# Side-chain choices in a minibinder against HPr

The starting design is a 93-residue minibinder that lays its second and third helices against the phosphocarrier protein HPr from Bacillota. Nothing here was measured: all structures and effects on binding are computed predictions.

Target sequence: MVEKVFTVKNPTGLHARPATLLVQKASSFPCEITIVKGDKQVNAKSIMGIMSLGVRQGDEIKVVVNGENEDEALQAIGEILESEHE

Starting design: SLSRKEKKRKLKDVMVERGDKVKAAKQAGKSLKELHKLIVESLKAAMKVGDEAFADEPDSTLDRAADRFLAMLHNLPSGGVEEKVDDIMKLFQ

Backbone model:
Amino acid sequence: MVEKVFTVKNPTGLHARPATLLVQKASSFPCEITIVKGDKQVNAKSIMGIMSLGVRQGDEIKVVVNGENEDEALQAIGEILESEHE
Amino acid sequence: SLSRKEKKRKLKDVMVERGDKVKAAKQAGKSLKELHKLIVESLKAAMKVGDEAFADEPDSTLDRAADRFLAMLHNLPSGGVEEKVDDIMKLFQ
């Protein structure tokens, strides 16, 4: 199990467009991927879960990954979250 | 090349087609996993058309349209796909 905190750099936050990219990338991995913001946590493979967090630019979110290929998944998800555009 | 009216119609057409497809899948009793995959694919298909047709629109307009379309696909009522899409298309004056 690995985890890391990322700062969201996308100017629109995690709206439907960047959320779609994140879900598609997360779904390519067999591991369990959880996105945590404050007291809320959601499955990174769920588009509506991610949208429910209300993530904005500059928010700090924690990504928790557990399972096969967890290091690669953490890096790939982090790259999307810290991207300034999709 | 397409006029703005034709570009709006092309986007509306893909959104209605995908909305009808998701509605039909829900009515057919598809699994939550299958429905989720179809919703994500449908959003991607609509975003591709919107990005190509309205490259000079503000990103905020395209993002708002995508947010509303995702919400529509997830909360589809019985009937009314075209009406919901028409409401979204009002963002593209």
């Amino acid at each position: 199990m690995v985890e890391k905190v990322f700062t969201v750099k996308n100017p629109t936050g995690l709206h439907a467009r960047p959320a779609t990219l994140l879900v598609q990338k997360a779904s390519s991995f067999p591991c369990e991927i959880t996105i945590v913001k404050g007291d809320k946590q959601v499955n990174a493979k769920s588009i509506m879960g991610i949208m429910s967090l209300g993530v904005r630019q500059g928010d700090e979110i924690k990504v928790v990954v557990n399972g096969e290929n967890e290091d690669e998944a953490l890096q790939a998800i982090g790259e999307i979250l810290e991207s300034e555009h999709e | 090349s397409l006029s703005r009216k034709e570009k709006k119609r092309k986007l509306k057409d893909v959104m209605v087609e995908r909305g009808d497809k998701v509605k039909a899948a829900k009515q057919a009793g598809k699994s939550l996993k299958e429905l989720h995959k179809l919703i994500v694919e449908s959003l991607k298909a609509a975003m591709k058309v919107g990005d190509e047709a309205f490259a000079d629109e503000p990103d905020s307009t395209l993002d708002r349209a995508a947010d509303r379309f995702l919400a529509m696909l997830h909360n589809l009522p019985s009937g009314g796909v075209e009406e919901k899409v028409d409401d979204i298309m009002k963002l593209f004056q």

Binder helix 2 runs from the target's Ser46 and Ile47, past Gln24 and Thr20, to Arg17. Helix 3 lies alongside it, reaching from the target's His15, Ala16 and Arg17 to a hydrophobic patch formed by Ile47, Met48 and Met51. Each design is made from the best design so far and compared with it, and only improvements carry forward.

## Along helix 2

Would Asp51→His hurt how this binder sticks to the target?

Prediction: Yes, it is expected to hurt. The binder's Asp51 forms a salt bridge with the target's Arg17, and with histidine the binder cannot be placed reliably. Losing the negative charge opposite arginine is a likely cause.

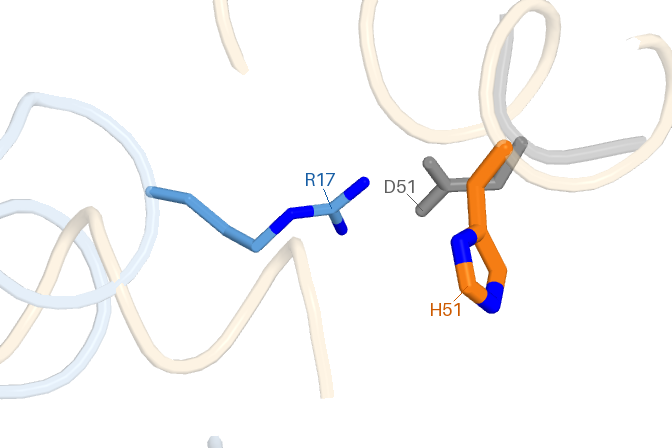
Asp51→His is laid onto the earlier pose near target Arg17, with the old side chain gray, the new one orange and the target's residues blue. In every panel, a dashed line is a polar contact in that particular model; some don't hold up in repeat predictions, and the text doesn't count them.

I'm tempted to drop Leu43→Lys from the panel. Would that mean missing a better binder?

Prediction: No, drop it; predicted binding declines. The binder's Leu43 grazes the target's Ala16 and Thr20, while the lysine design has no dependable pose. A charge may be costly so close to these small, uncharged residues.

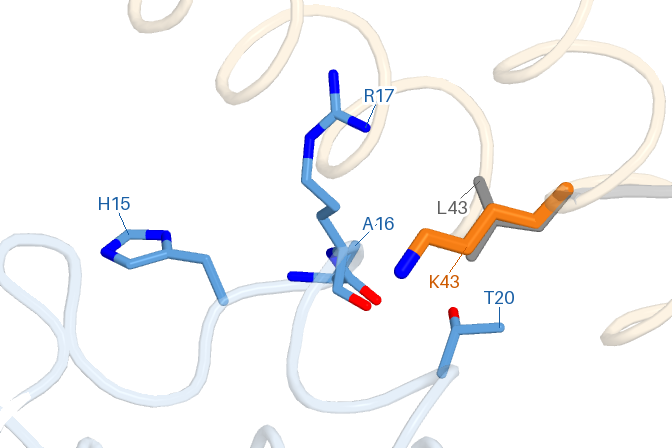
Leu43→Lys is overlaid on the earlier pose beside target His15, Ala16, Arg17 and Thr20.

Will the target be bound less tightly after Lys44→Leu/Asp51→Trp?

Prediction: Yes, less tightly, as modelled. Beforehand, the binder's Lys44 brushes target Gln24 and its Asp51 pairs with target Arg17; afterwards, its placement is uncertain. Removing the salt bridge could explain this, but the two mutations' effects cannot be separated.

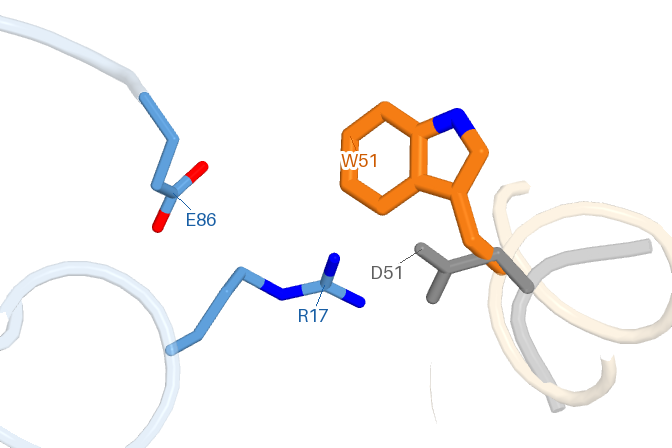
Asp51→Trp is overlaid on the earlier pose near target Arg17 and Glu86.

So if I introduce His36→Asp, does binding go down?

Prediction: No, computed binding goes up, and this becomes the best design so far. The binder's His36 rests against target Ser46 and hydrogen-bonds to the backbone of Ile47. Asp36 hydrogen-bonds to Ser46 and to the backbones of both Ile47 and Met48, fitting against all three.

Here a target loop leads into a helix. Backbone NH groups at the start of a helix lack their usual partners, so a carboxylate probably suits the site by capping them.

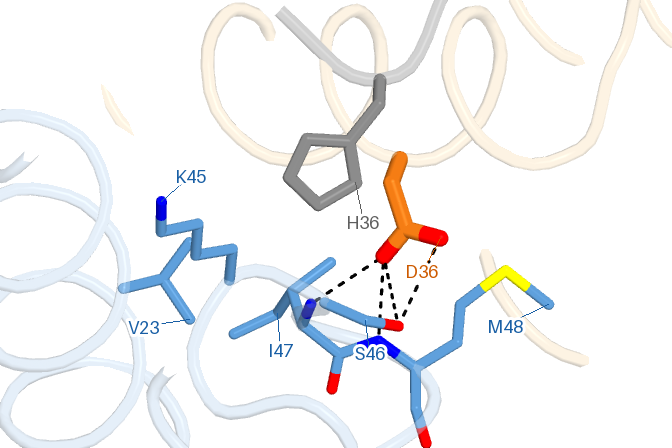
His36→Asp is shown with target Ser46, Ile47 and Met48.

Would Asp51→Glu weaken the binder's hold?

Prediction: No, likely no real effect. Either acid at binder position 51 forms the salt bridge with target Arg17, which suggests that charge matters more here than length. Asp51 stays.

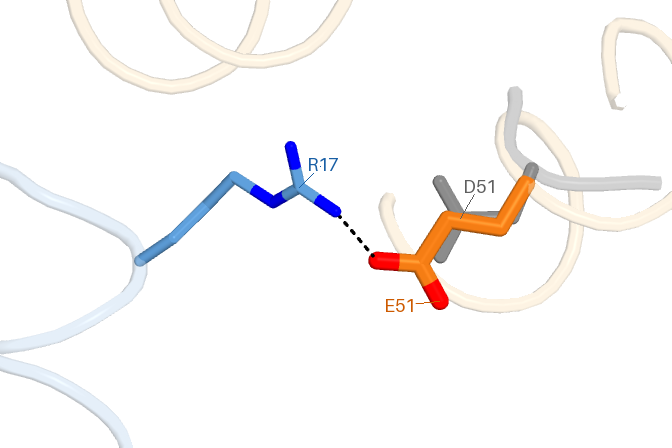
Asp51→Glu is shown with target Arg17.

## Helix 3 beside the target's His15, Ala16 and Arg17

Would leaving Ala66→Tyr off the panel mean missing a better binder?

Prediction: Yes, keep it; it should bind better, and Tyr66 joins Asp36 in the best design so far. Both alanine and tyrosine contact target Arg17, and the binder's Leu43 now settles against target Ala16. The ring may offer arginine a broader surface and subtly reseat the binder.

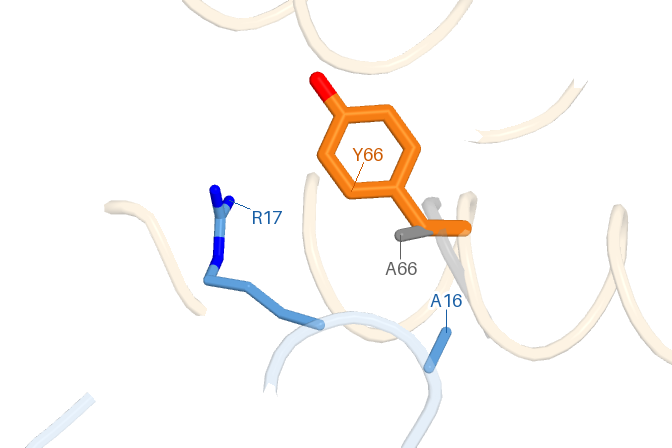
Ala66→Tyr is shown with target Ala16 and Arg17.

Will the target be held less tightly after Asp67→Asn?

Prediction: No, about equally tightly in the model. The binder's Asp67 lies against target His15 and hydrogen-bonds to the backbone of Ala16. Asparagine keeps only the His15 contact, so neither the charge nor that bond appears essential with a similar polar side chain in place. Asp67 is retained.

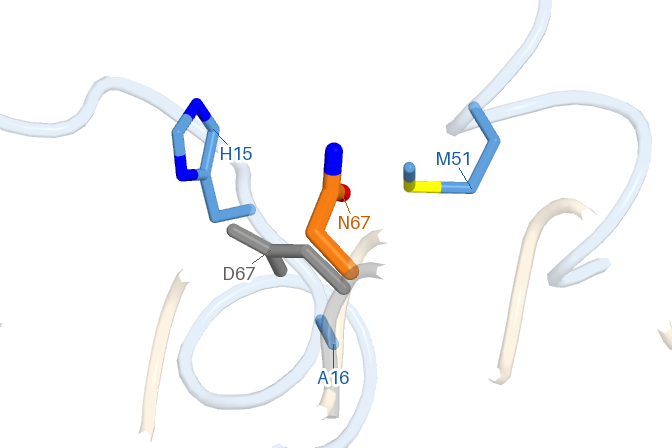
Asp67→Asn is shown with target His15, Ala16 and Met51.

## Helix 2 beside the target's Ser46, Ile47 and Met48

If I introduce Asp36→Pro, does binding go down?

Prediction: Yes, predicted binding drops sharply. Asp36's hydrogen bonds to target Ser46, Ile47 and Met48 vanish, and proline makes no lasting contact. The binder's Ile39 also loses touch with target Ile47. Proline's side chain cannot accept hydrogen bonds and may distort helix 2.

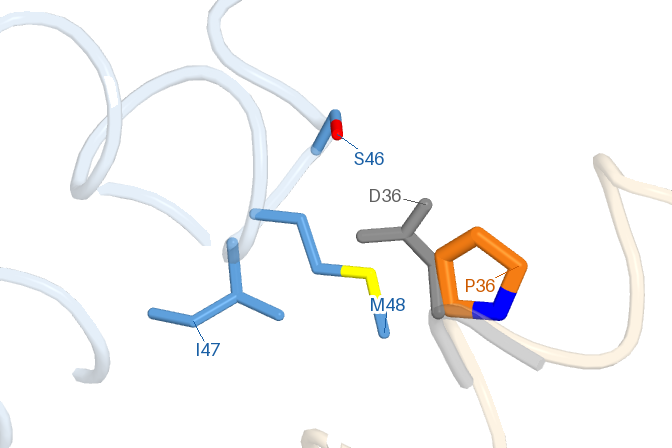
Asp36→Pro is shown with target Ser46, Ile47 and Met48.

Would Asp36→Leu hurt how the binder sticks?

Prediction: Yes, it is predicted to hurt badly. No reliable complex emerges. Leucine favors helices but cannot replace aspartate's bonds to target Ser46 and the adjoining backbone, which points to lost polar contacts as the problem.

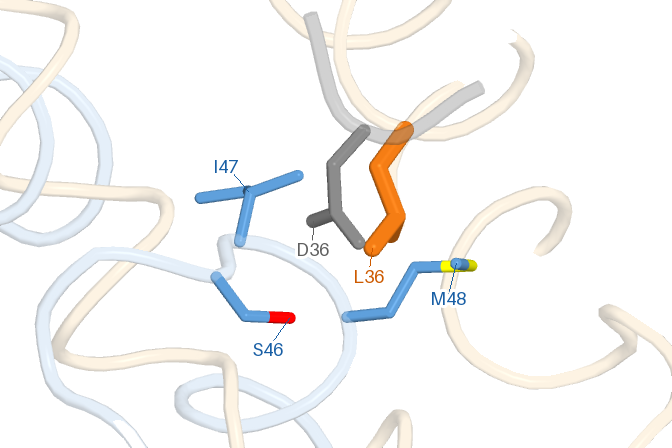
Asp36→Leu is overlaid on the earlier pose beside target Ser46, Ile47 and Met48.

I'm inclined to skip Asp36→Ile. Would I miss a better binder?

Prediction: No, skip it; computed binding declines steeply. Again the binder's position is unresolved. Isoleucine would presumably cover the target backbone groups that aspartate bonds to, without giving them a partner.

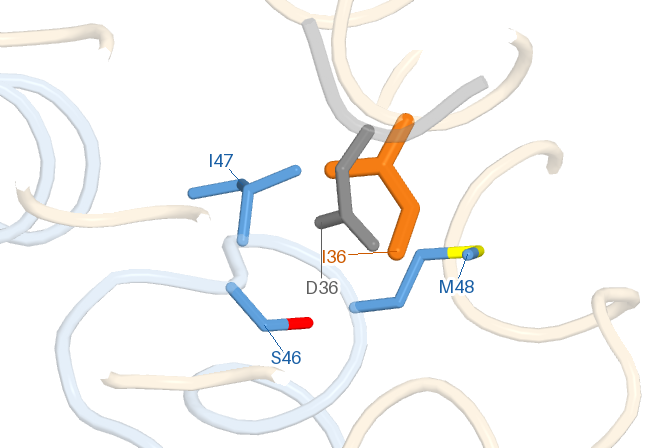
Asp36→Ile is overlaid on the earlier pose beside target Ser46, Ile47 and Met48.

Will the target be bound less tightly after Leu32→Asn?

Prediction: No, the expected affinity is about equal. The binder's Leu32 only skims target Met48, and asparagine makes no consistent contact, so there seems little to lose at this edge. Leu32 remains.

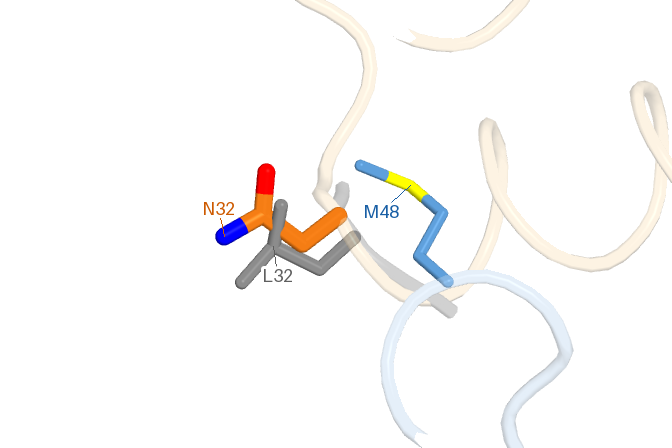
Leu32→Asn is shown with target Met48.

## Polar positions across both helices

So if I introduce Asp67→Leu, does binding fall?

Prediction: Yes, modelled binding falls a long way. Aspartate on binder helix 3 meets target His15 and the Ala16 backbone, whereas the leucine design cannot be positioned with confidence. Since asparagine is tolerated, the site seems to prefer a compact polar group.

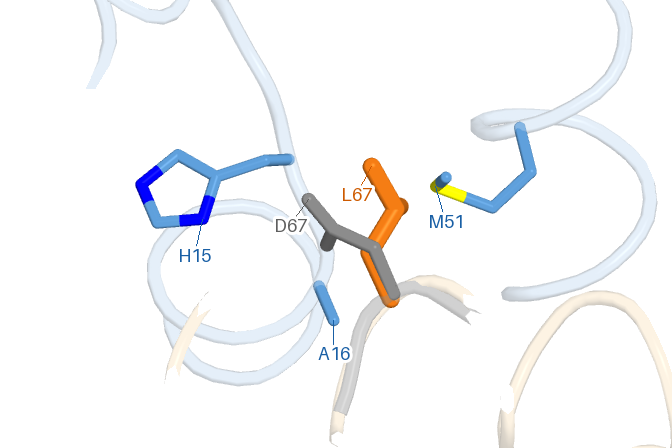
Asp67→Leu is overlaid on the earlier pose near target His15, Ala16 and Met51.

Would Asp36→Ser hurt the binder's grip?

Prediction: Yes, it should hurt a great deal. Serine keeps the hydrogen bond to the target's Ile47 backbone but loses those to Ser46 and Met48. Polarity alone appears insufficient; aspartate's charge and forked shape probably let it engage the whole site.

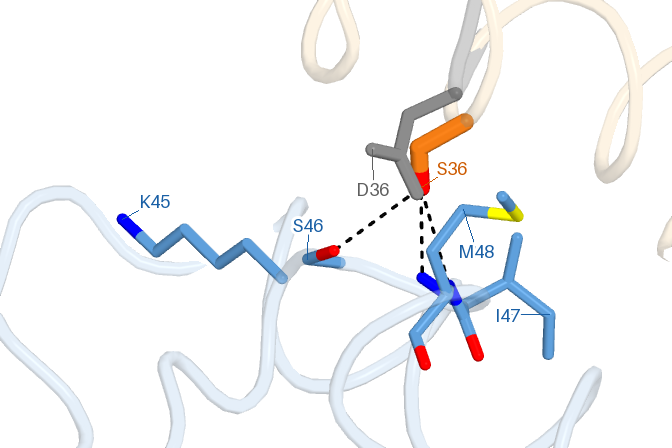
Asp36→Ser is shown with target Lys45, Ser46, Ile47 and Met48.

If I drop Lys44→Asn from the panel, do I miss a better binder?

Prediction: No, it is expected to bind about the same. In the best design so far, Lys44 leans on target Gln24, while asparagine only brushes Thr20 and Gln24. Lysine stays, though its charge and contact apparently add little.

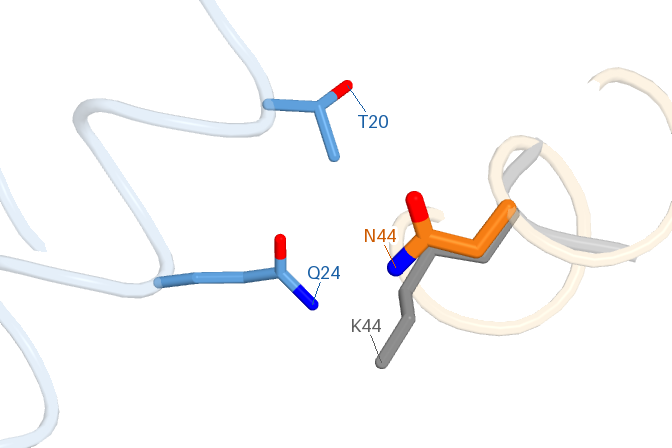
Lys44→Asn is shown with target Thr20 and Gln24.

Will the target be held less tightly after Asp67→Pro?

Prediction: Yes, far less tightly, as computed. There is no trustworthy pose to inspect. Proline removes the polar group facing target His15 and Ala16, and it may also kink binder helix 3.

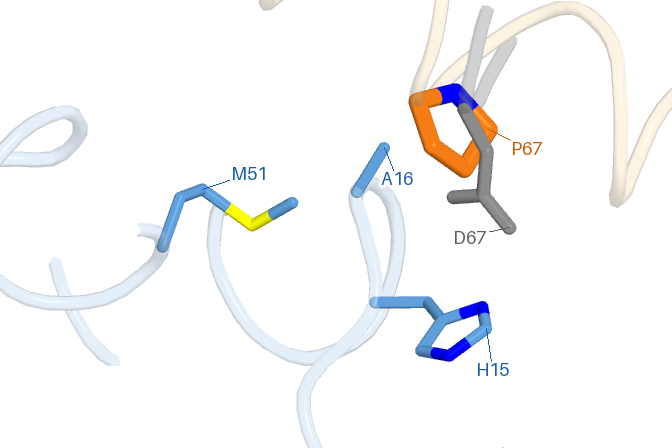
Asp67→Pro is overlaid on the earlier pose near target His15, Ala16 and Met51.

## The middle of helix 2

If I introduce Leu43→Met/Lys44→Leu, does binding go down?

Prediction: No, predicted binding goes up, and both mutations enter the best design so far. Binder position 43 shifts its contact from target Ala16 to Thr20, and position 44 keeps Gln24 while adding Thr20.

The two nonpolar side chains plausibly fit more snugly around that threonine, though neither can be credited alone. Leu44 also appears in the unfavorable pairing with Trp51, a reminder that a poor combination need not rule out each of its parts.

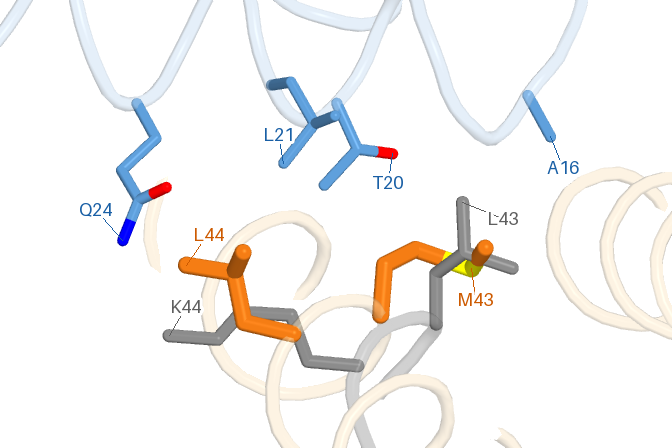
Leu43→Met/Lys44→Leu is shown with target Ala16, Thr20, Leu21 and Gln24.

## The ends of helix 3

Would His74→Met hurt how this binder sticks to the target?

Prediction: No, it should actually help, and Met74 is carried forward. The binder's His74 touches target Met48, while methionine reaches both Met48 and Met51. A flexible, nonpolar chain probably matches this greasy patch better than a polar ring does.

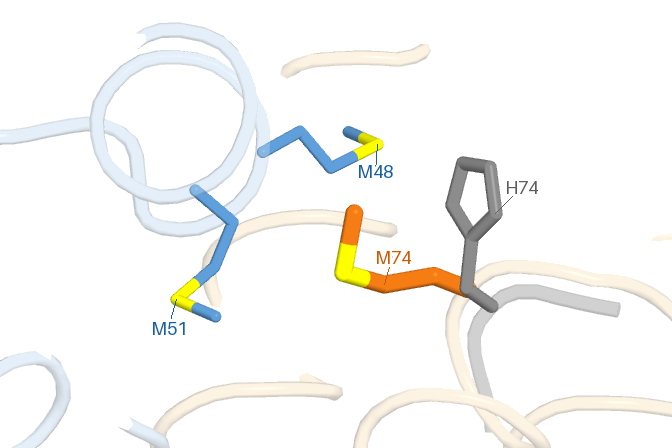
His74→Met is shown with target Met48 and Met51.

I'm tempted to drop Met74→Phe. Would that mean missing a better binder?

Prediction: No, modelled binding is about the same. Phenylalanine keeps the contacts with target Met48 and Met51 and adds Ile47, without evident benefit. Either hydrophobic side chain seems adequate, and Met74 stays.

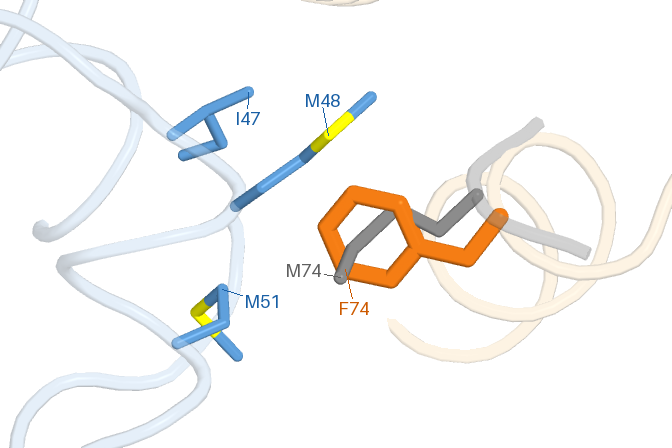
Met74→Phe is shown with target Ile47, Met48 and Met51.

Will the target be bound less tightly after Thr61→Ile?

Prediction: No, it should be bound about as tightly. Neither residue at binder position 61 makes a stable contact with the target, which likely explains the indifference. Thr61 is kept.

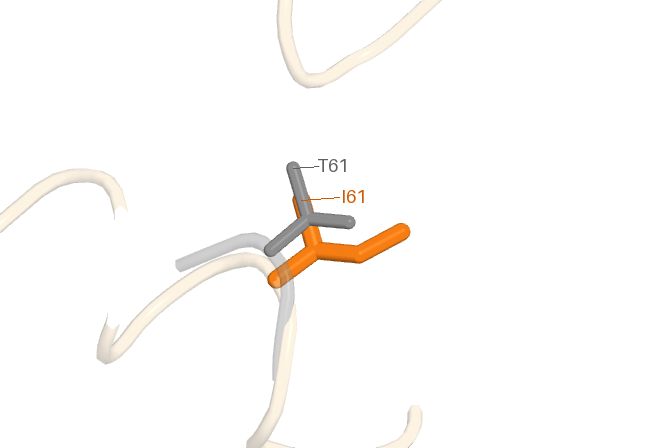
Thr61→Ile is shown with no target residue near enough to draw.

## The whole interface

The best design overall carries His36→Asp/Leu43→Met/Lys44→Leu/Ala66→Tyr/His74→Met. It has a confidently modelled interface and is predicted to bind far better than the starting design.

Final design: SLSRKEKKRKLKDVMVERGDKVKAAKQAGKSLKELDKLIVESMLAAMKVGDEAFADEPDSTLDRAYDRFLAMLMNLPSGGVEEKVDDIMKLFQ

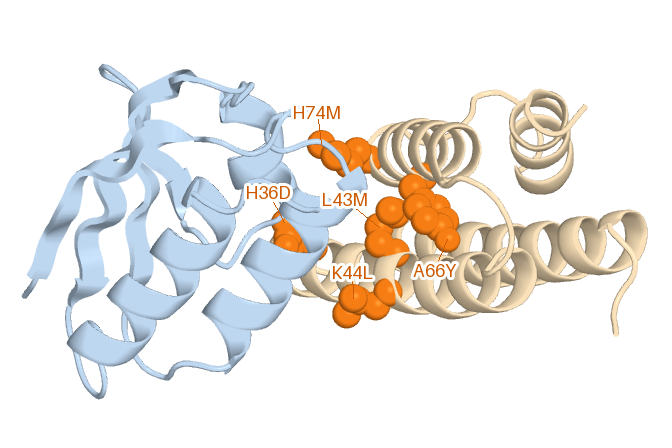
The final complex has the target in pale blue and the binder in pale orange, with side chains that differ from the start as orange spheres.

The predictions favor three polar anchors on the binder. Position 36 wants aspartate, the best of the residues tried, to bond with target Ser46 and the backbone of Ile47 and Met48. Position 51 wants an acid, aspartate or glutamate, opposite target Arg17. Position 67 wants a compact polar residue, aspartate or asparagine, beside target His15 and Ala16.

Around these anchors, the predictions favor close packing: tyrosine at 66 against target Arg17, methionine at 43 together with leucine at 44 over target Thr20, and methionine or phenylalanine at 74 against target Met48 and Met51. The binder's Ile39, Val40, Met47 and Leu70 complete the nonpolar face, and its Asp63 also pairs with target Arg17, but these positions are not varied. The mutations at peripheral positions 32 and 61 make little difference.

The largest predicted losses come from proline, leucine, isoleucine or serine at 36 and from leucine or proline at 67. Lysine at 43 and loss of the acid at 51 are also best avoided.